Antibody swaps against a hemerythrin-like domain-containing protein

The target is a bacterial hemerythrin-like domain-containing protein: MAIVCWDGSLKIGVEAVDAQHRYLFEIINNMQGKLALGHASEALLDGLDSMRTYARYHFETEEGLLEEQGYPELRAHRQAHQEFLEALERLSGQAASPELAHQALGFLLSWLAGHIQAMDGRYAPFLAERGVR

The starting binder is an antibody Fv: VH: QVQLQESGAELMKPGASVKLSCKTSGYNLTKYVMEWLKQRPGHGLEWVGEIFVQMAAEKYNEKFKGRATFTADTSSNMAYMQLSSLTTEDSAIYYCARVDYNSFKGIDYWGQGTSVTVSS VL: DIVMTQSPSSLSVSAGEKVTLSCKSSQSLVDYDDKKNYLAWYQQKPGQAPKLLIYGASTRASGVPDRFTGSGSGTDFTLTISSVQAEDLAVYYCQNTQFRPRTFGAGTKLELK

Here is the predicted structure of the unmutated complex.
């Protein structure tokens, strides 16, 4: 079963950001694959650990670009990122189970796609006007 | 097991460019952040910047931005730092170092260092 | 940039003495999300590259002797060597691993009398 993940409609127009977004979707696809094989605990534990590490690195990349360019809504953007990382910590603190793994997968997919479209999409024209690619 | 082996000493003139190499073994170069650091006698350690191949990212200390460039050749397990427009202030020992970003975001393995001397 | 201030700059002691090295950061190194302190200590012996000693402010790296203890949180950190050995002659650096640039302290040089 394939997830509808990253595609061109999610592109922001900054090469590093787009590459990093694609990799975060790959983590979600790997979790889905492990769940489909019945490896729910591995999917959850490995998936949440990978997502926390690489999403944190990615957020630092985005926030750094936005800070350099003086993006007016940087504070709100950082807050959204912090709330996501806090949610990952709460999920990681719970006992692993197939139900939690499905719940986590659904949360990750929904959050990542929604955040890119709504909040990252909002900064895209700001960066484009400043020649950030 | 994990090793970072740096290139040999460099004697350079002001205005030139130098490319330092770091050969990695015992781990996957693409999966870990690599930092580059500068150490001058009496000045301690200074962070030059980092490269993370998996995330298509390079980040530089502003003091070196525009002069330092990080690259990697994953097929040969090699990382590189090029530093241009050299001055005598660039005379230092330069380290490549592996970062354990997953646990503590700090350096767990260091190269042995490459000495760069810039003199007229 | 986060300023890391180490004290003292140098210290001369006899073998077997207890030493305490200070490292202070200009901002808290506690990560908001995971509540961990992102502070590392390194030991650099003469003629060698630095070596990881302590990470997360208080966790000993593999192979580091029990006489080395890291403590503190937020902005104030301490490295304690309970009984100094001859092989502990080195410069000790703390590093901010929370913020970029990943700044280091100026180091504390430990010498034997």
């Amino acid at each position: 079963m394939a997830i509808v993940c990253w595609d061109g409609s999610l592109k922001i127009g900054v090469e590093a950001v787009d590459a990093q977004h694609r990799y975060l979707f790959e983590i979600i696809n790997n979790m889905q694959g492990k769940l489909a094989l019945g490896h729910a605990s591995e999917a959850l534990l490995d998936g949440l650990d990978s997502m926390r590490t690489y999403a944190r690195y990615h957020f630092e990349t985005e926030e750094g670009l936005l800070e350099e360019q003086g993006y007016p809504e940087l504070r709100a953007h950082r807050q959204a990122h912090q709330e996501f990382l806090e949610a990952l910590e709460r999920l990681s603190g719970q006992a692993a189970s197939p139900e939690l793994a499905h719940q986590a997968l659904g949360f990750l997919l929904s959050w990542l796609a929604g955040h890119i479209q709504a909040m990252d999409g909002r900064y895209a024209p700001f960066l484009a006007e400043r020649g950030v690619r | 097991q994990v090793q970072l082996q740096e290139s040999g000493a460099e004697l350079m003139k002001p205005g030139a460019s130098v490319k330092l190499s770091c050969k990695t073994s015992g781990y996957n170069l693409t999966k870990y952040v690599m930092e580059w650091l500068k150490q001058r006698p009496g000045h301690g350690l200074e962070w030059v910047g980092e490269i993370f191949v998996q995330m298509a990212a390079e980040k530089y200390n502003e003091k070196f931005k525009g002069r330092a460039t990080f690259t990697a050749d994953t097929s040969s397990n090699m990382a590189y730092m090029q530093l241009s427009s050299l001055t005598t202030e660039d005379s230092a020992i330069y380290y490549c170092a592996r970062v354990d970003y997953n646990s503590f975001k700090g350096i767990d393995y260091w190269g042995q260092g490459t000495s760069v001397t810039v003199s007229s | 940039d986060i300023v890391m201030t180490q004290s003292p700059s140098s210290l001369s002691v006899s073998a077997g003495e207890k030493v305490t090295l200070s490292c202070k950061s200009s901002q808290s190194l506690v990560d908001y999300d995971d509540k961990k302190n992102y502070l590392a200590w390194y030991q650099q012996k003469p003629g060698q590259a630095p070596k990881l000693l302590i990470y997360g402010a208080s966790t000993r790296a593999s192979g580091v002797p029990d006489r080395f203890t890291g403590s503190g949180s937020g902005t104030d950190f301490t490295l304690t060597i309970s009984s100094v050995q001859a092989e502990d002659l080195a410069v000790y650096y703390c590093q901010n691993t929370q913020f970029r640039p990943r700044t280091f302290g100026a180091g504390t040089k430990l010498e034997l009398k």

All structures and outcomes here are computed predictions, not measurements. Numbering is sequential along each chain; H: and L: mark the binder's heavy and light chains, and unprefixed residues are the target's.

1. How does H:Phe52Tyr + H:Gln54Tyr + L:Asp34Glu rate as a change to binding? Very harmful, by prediction, so the starting design remains the incumbent. In that design, H:Phe52 and H:Gln54 of CDR-H2 share a patch formed by Tyr23, Tyr54 and Tyr57, while L:Asp34 forms salt bridges with Arg52 and Arg56. Three larger side chains may crowd the interface, but the mutant cannot be placed reliably enough to tell.

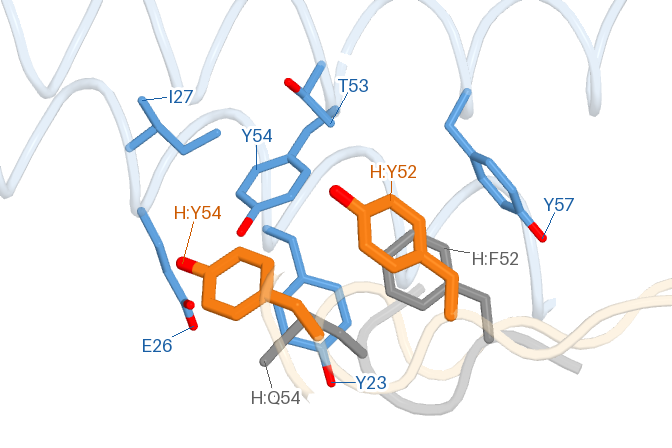
H:Phe52Tyr and H:Gln54Tyr near Tyr23, Tyr54 and Tyr57, with old side chains gray, new ones orange and target residues blue. Only one of the repeated predictions is pictured each time, with dashes for its possible hydrogen bonds; some don't hold up in repeat predictions, and the text doesn't count them.

2. How does H:Phe52Tyr + H:Asn102Gln bind compared with the incumbent? More weakly, the prediction says. H:Tyr52 still rests against Tyr54 and Tyr57, and H:Gln102 keeps the hydrogen bond to Asp49 but drops the one to Thr53. H:Val33 also leaves Tyr57, and H:Lys105 loses its salt bridge with Glu60. Either swap could be responsible.

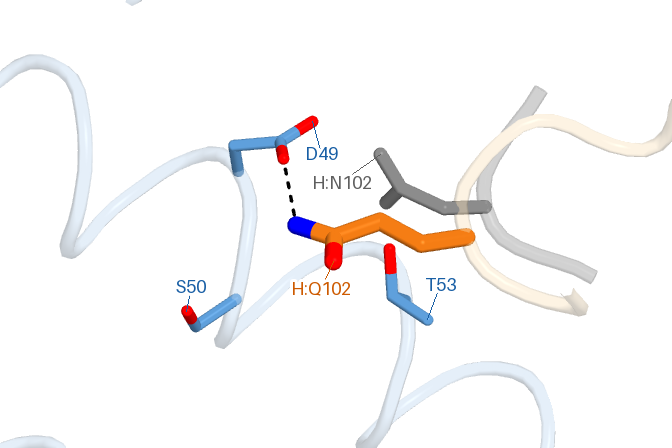
H:Asn102Gln beside Asp49, Ser50 and Thr53.

3. Might H:Phe52Tyr + L:Arg100Ile be expected to bind more poorly? Yes, far poorer binding is expected, and no trustworthy pose emerges. Isoleucine cannot replace the salt bridge from L:Arg100, in CDR-L3, to Glu60. H:Phe52Tyr is also suspect, having appeared in every loss so far, though never alone.

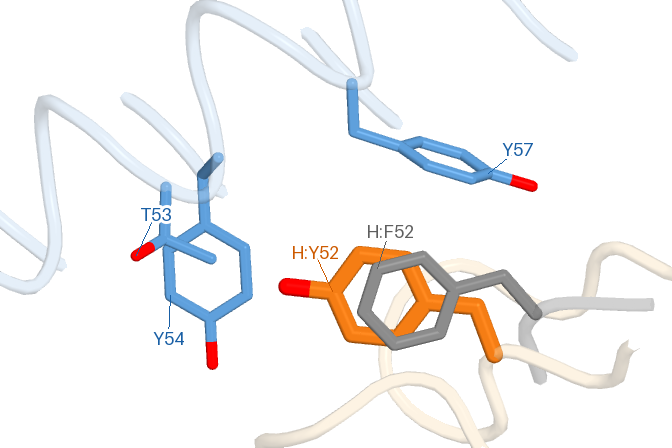
H:Phe52Tyr beside Thr53, Tyr54 and Tyr57.

4. What is the verdict on H:Gln54Gly + H:Asn102Gln? Predicted to be beneficial, and both swaps carry forward. Glycine gives up most of the packing against Tyr23 and Tyr54, but the H:Thr30 backbone now hydrogen-bonds to Tyr54, and H:Lys31 pairs with Asp46 and Asp49. In CDR-H3, where asparagine bonds to Asp49 and Thr53, the longer glutamine reaches Arg52. Removing a side chain may let neighboring CDR-H1 settle closer, though neither swap can take sole credit.

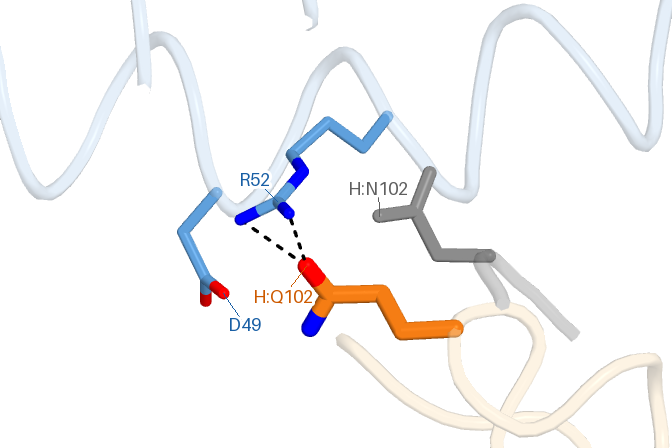
H:Asn102Gln near Asp49 and Arg52, with the old binder laid onto the new pose.

5. How does H:Gly54Arg + L:Asp33Tyr + L:Arg100Lys compare with the new incumbent? Its predicted binding is weaker. L:Tyr33 trades aspartate's contact with Arg78 for packing around His81 and Leu85 and a hydrogen bond to Glu63. L:Lys100 bonds to Tyr57 instead of pairing with Glu60. H:Arg54 leans on Tyr23, and the recent gains at H:Thr30 and H:Lys31 vanish, perhaps displaced by its bulk.

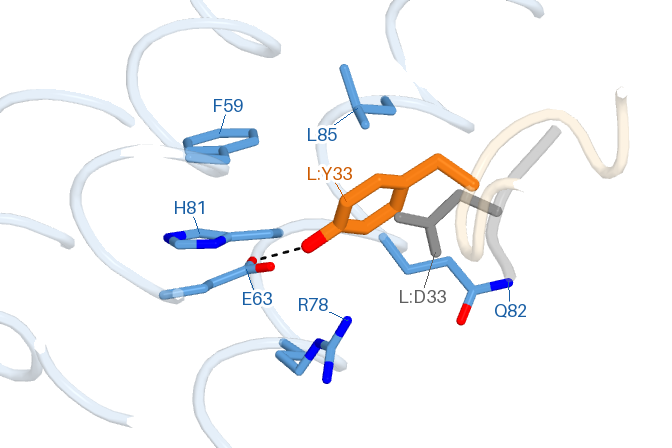
L:Asp33Tyr near Glu63, Arg78, His81, Gln82 and Leu85, with the old binder laid onto the new pose.

6. Should H:Glu50Tyr + L:Tyr32Glu be expected to weaken binding? Yes, a large loss is predicted. In the incumbent, H:Glu50 hydrogen-bonds to Tyr57 and L:Tyr32 lies against Arg75. A bulky ring may not fit beside Tyr57, but the mutant's pose is too uncertain to assign blame.

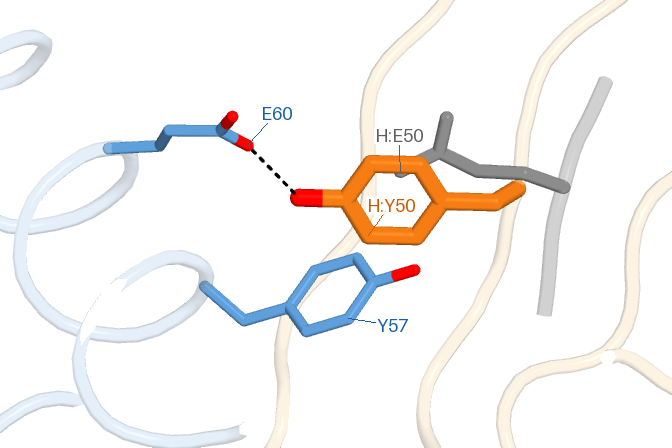
H:Glu50Tyr beside Tyr57 and Glu60.

7. How does L:Tyr38Leu rate? Neutral, by prediction, so the incumbent stays. L:Tyr38, in CDR-L1, touches Arg56 and hydrogen-bonds to it, whereas leucine, shorter and without a hydroxyl, finds no lasting partner. That bond seems dispensable, or is offset by new packing of H:Ala56 against Tyr23 and L:Tyr32 against Arg78.

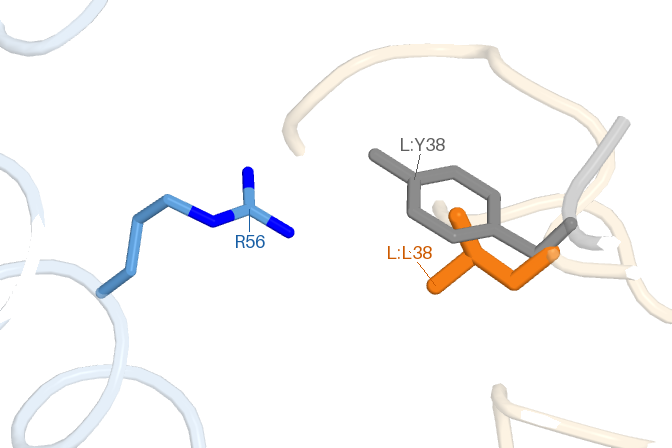
L:Tyr38Leu beside Arg56.

8. How does the L:Gln98Arg mutant bind relative to the incumbent? It is predicted to bind more tightly, and it takes over. Neither side chain at this CDR-L3 position holds a steady contact with the target. The only gain is elsewhere, with H:Glu50 packing against Tyr57, so the contacts do not really explain the improvement.

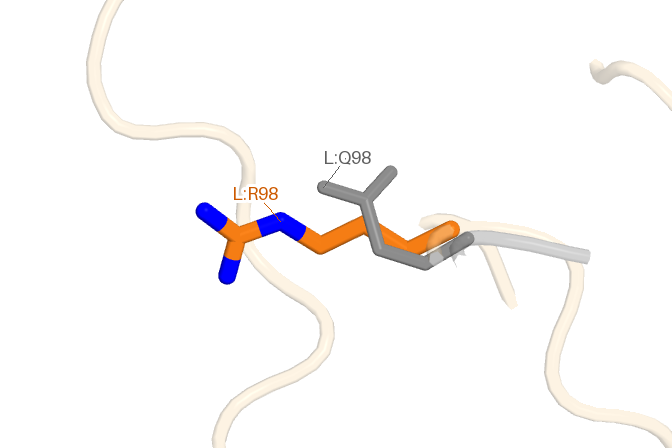
L:Gln98Arg, with no target residue close enough to be drawn.

9. Might H:Tyr101Gln bind more poorly? Yes, much poorer binding is expected. This CDR-H3 tyrosine lies across Arg56, Tyr57 and Glu60 and hydrogen-bonds to Glu60. Glutamine bonds to Arg56 and touches Thr53 and Tyr57, but abandons Glu60, while H:Thr30, H:Glu50 and H:Met55 also lose contacts. The broad ring with its polar tip probably braces the surrounding interface.

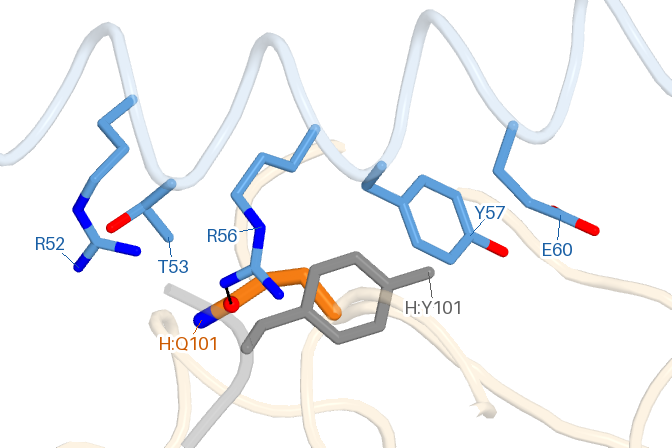
H:Tyr101Gln among Thr53, Arg56, Tyr57 and Glu60.

10. Does H:Tyr101Asn + L:Asp34Gln help, harm or change nothing? It is predicted to harm binding. The small asparagine touches only Thr53, and neighboring H:Gln102 loses its hydrogen bonds to Asp49. L:Asp34 by now only grazes Arg56 and Gln82, and glutamine there makes no stable contact, so the missing ring is the likelier cause.

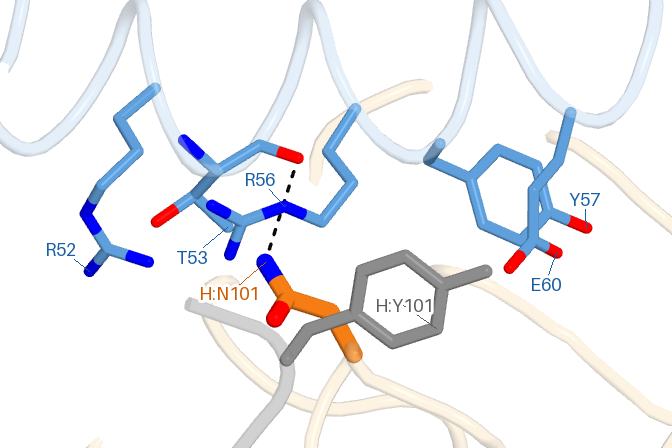
H:Tyr101Asn among Thr53, Arg56, Tyr57 and Glu60.

11. How does H:Ala56Val fare against the incumbent? Its modelled binding is far weaker. Alanine in this CDR-H2 position just brushes Tyr23, and valine loses even that. Next door, H:Met55 comes away from Leu24 and Tyr57, and H:Lys31 loses Asp49, although H:Lys59 gains contacts. A branched side chain may distort the loop that positions the methionine.

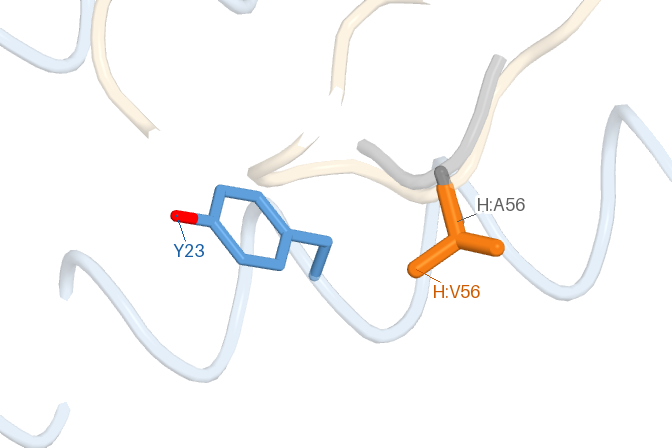
H:Ala56Val beside Tyr23.

12. Is poorer binding expected from L:Tyr32Glu + L:Asp33Tyr + L:Arg100Lys? No, it is predicted to bind better, and all three swaps join the incumbent. L:Glu32 releases Arg75, but L:Tyr33 spreads over Arg75, Arg78, Gln79 and Gln82, replacing a salt bridge to Arg78 with broad packing. L:Lys100 preserves the charge pairing with Glu60. Each swap has appeared in a losing mutant, which casts suspicion on their earlier companions, H:Gly54Arg and H:Glu50Tyr.

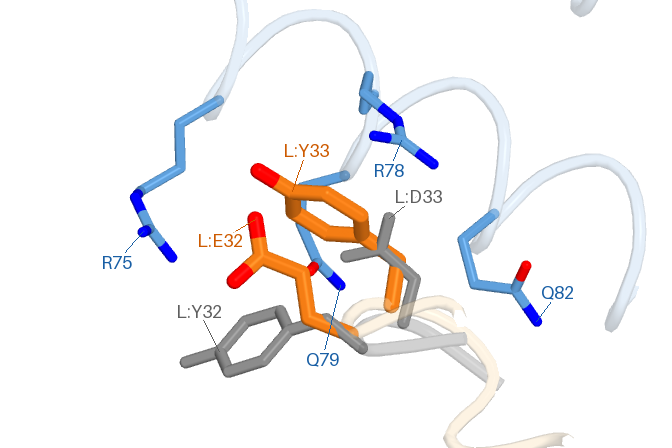
L:Asp33Tyr and L:Tyr32Glu near Arg75, Arg78, Gln79 and Gln82.

13. How does H:Gly54Ala rate as a modification? Very harmful, according to the prediction. The added methyl group presses on Tyr54, which glycine only skims, and the H:Thr30 backbone loses its hydrogen bond to that residue. This lone swap suggests that the position needs either empty space or a backbone shape that glycine adopts most easily.

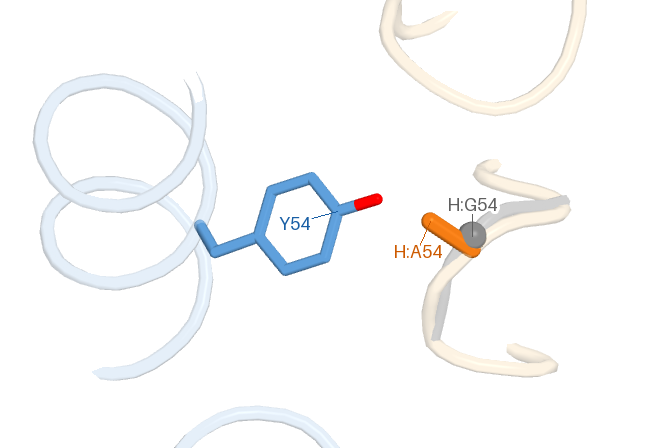
H:Gly54Ala beside the target's Tyr54.

14. How well does H:Thr30Met + H:Lys105Asp + L:Arg102Asn bind next to the incumbent? Far more weakly, as computed. H:Met30 keeps the backbone bond to Tyr54, but the salt bridges from H:Lys105 and L:Arg102 to Glu60 both disappear, as does the H:Glu50 bond to Tyr57. H:Asp105 pairs with Arg56, yet puts a negative charge beside Glu60. Stripping positive partners from that glutamate is the likely problem.

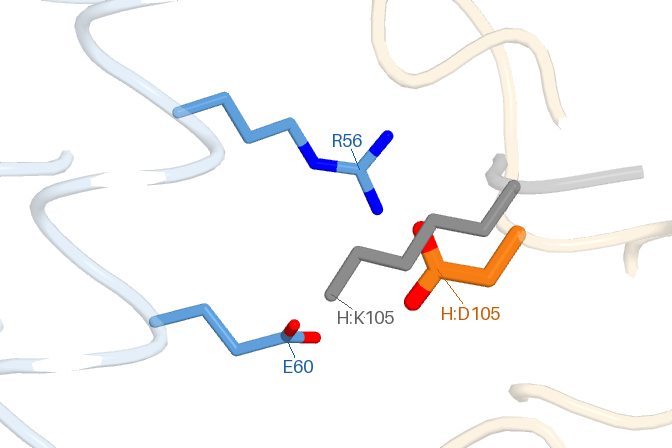
H:Lys105Asp beside Arg56 and Glu60.

15. Might H:Gln102Asn + L:Glu32Tyr, which restores two starting residues, bind more poorly? Yes, weaker binding is expected. Glutamine hydrogen-bonds to Arg52, Thr53 and both the backbone and side chain of Asp49. Of these bonds, asparagine keeps only the last, while L:Tyr32 scarcely reaches Arg75. The shorter amide plausibly explains the loss, though it is not tested alone.

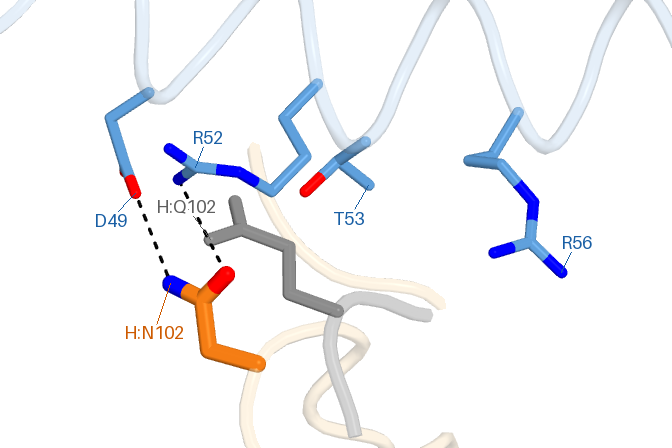
H:Gln102Asn among Asp49, Arg52, Thr53 and Arg56.

16. What is the verdict on H:Lys31His + H:Gly54Tyr? Predicted to be very harmful, so the incumbent stands. H:His31 rests against Tyr54 in place of lysine's hydrogen bond to Ser50. H:Tyr54 packs against the target's Tyr23 and Tyr54 and bonds to the Tyr23 backbone. However, the bonds from H:Thr30 to Tyr54 and H:Gln102 to Arg52 are lost, again suggesting that replacing the glycine costs more than new contacts repay.

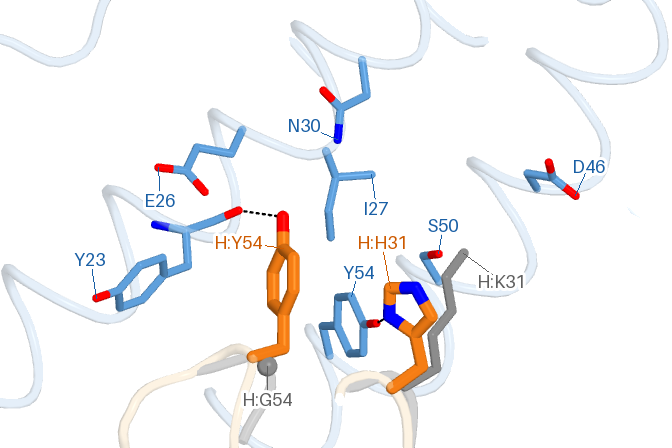
H:Gly54Tyr and H:Lys31His near the target's Tyr23, Asp46, Ser50 and Tyr54.

The best design overall is mutant 12, which carries H:Gln54Gly + H:Asn102Gln + L:Tyr32Glu + L:Asp33Tyr + L:Gln98Arg + L:Arg100Lys. Its interface is confidently modelled, and it is predicted to bind far better than the start.

Its sequence is: VH: QVQLQESGAELMKPGASVKLSCKTSGYNLTKYVMEWLKQRPGHGLEWVGEIFVGMAAEKYNEKFKGRATFTADTSSNMAYMQLSSLTTEDSAIYYCARVDYQSFKGIDYWGQGTSVTVSS VL: DIVMTQSPSSLSVSAGEKVTLSCKSSQSLVDEYDKKNYLAWYQQKPGQAPKLLIYGASTRASGVPDRFTGSGSGTDFTLTISSVQAEDLAVYYCQNTRFKPRTFGAGTKLELK

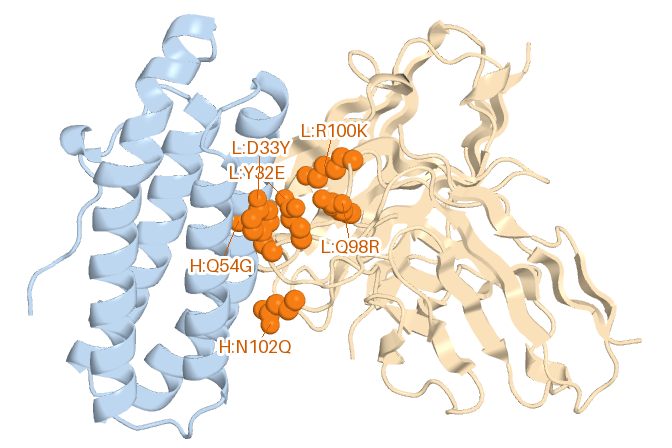
The whole final complex, with the target pale blue, the binder pale orange and side chains that differ from the start as orange spheres.

Against this helical surface, the predictions favor nonpolar cover for Tyr23, Tyr54 and Tyr57, supplied by H:Phe52 and H:Met55 with help from H:Val33 and H:Ala57. They also favor small residues in CDR-H2: glycine at H:54 and alanine at H:56. In CDR-H3, they prefer tyrosine at H:101, spanning Arg56, Tyr57 and Glu60. Alongside H:Gly54, glutamine at H:102 appears to have the reach for Asp49, Arg52 and Thr53.

Glu60 seems best served by positive side chains at H:105, L:100 and L:102, while tyrosine at L:33 can cover the helix from Arg75 to Gln82, although both lessons come from combined swaps. Arginine at L:98 is favored for unclear reasons, and L:38 tolerates leucine.

The predictions argue most clearly against enlarging H:Gly54 or H:Ala56 and against removing the H:Tyr101 ring. Less directly, they discourage tyrosine at H:50 or H:52, and replacing the positive charges around Glu60 with neutral or acidic side chains.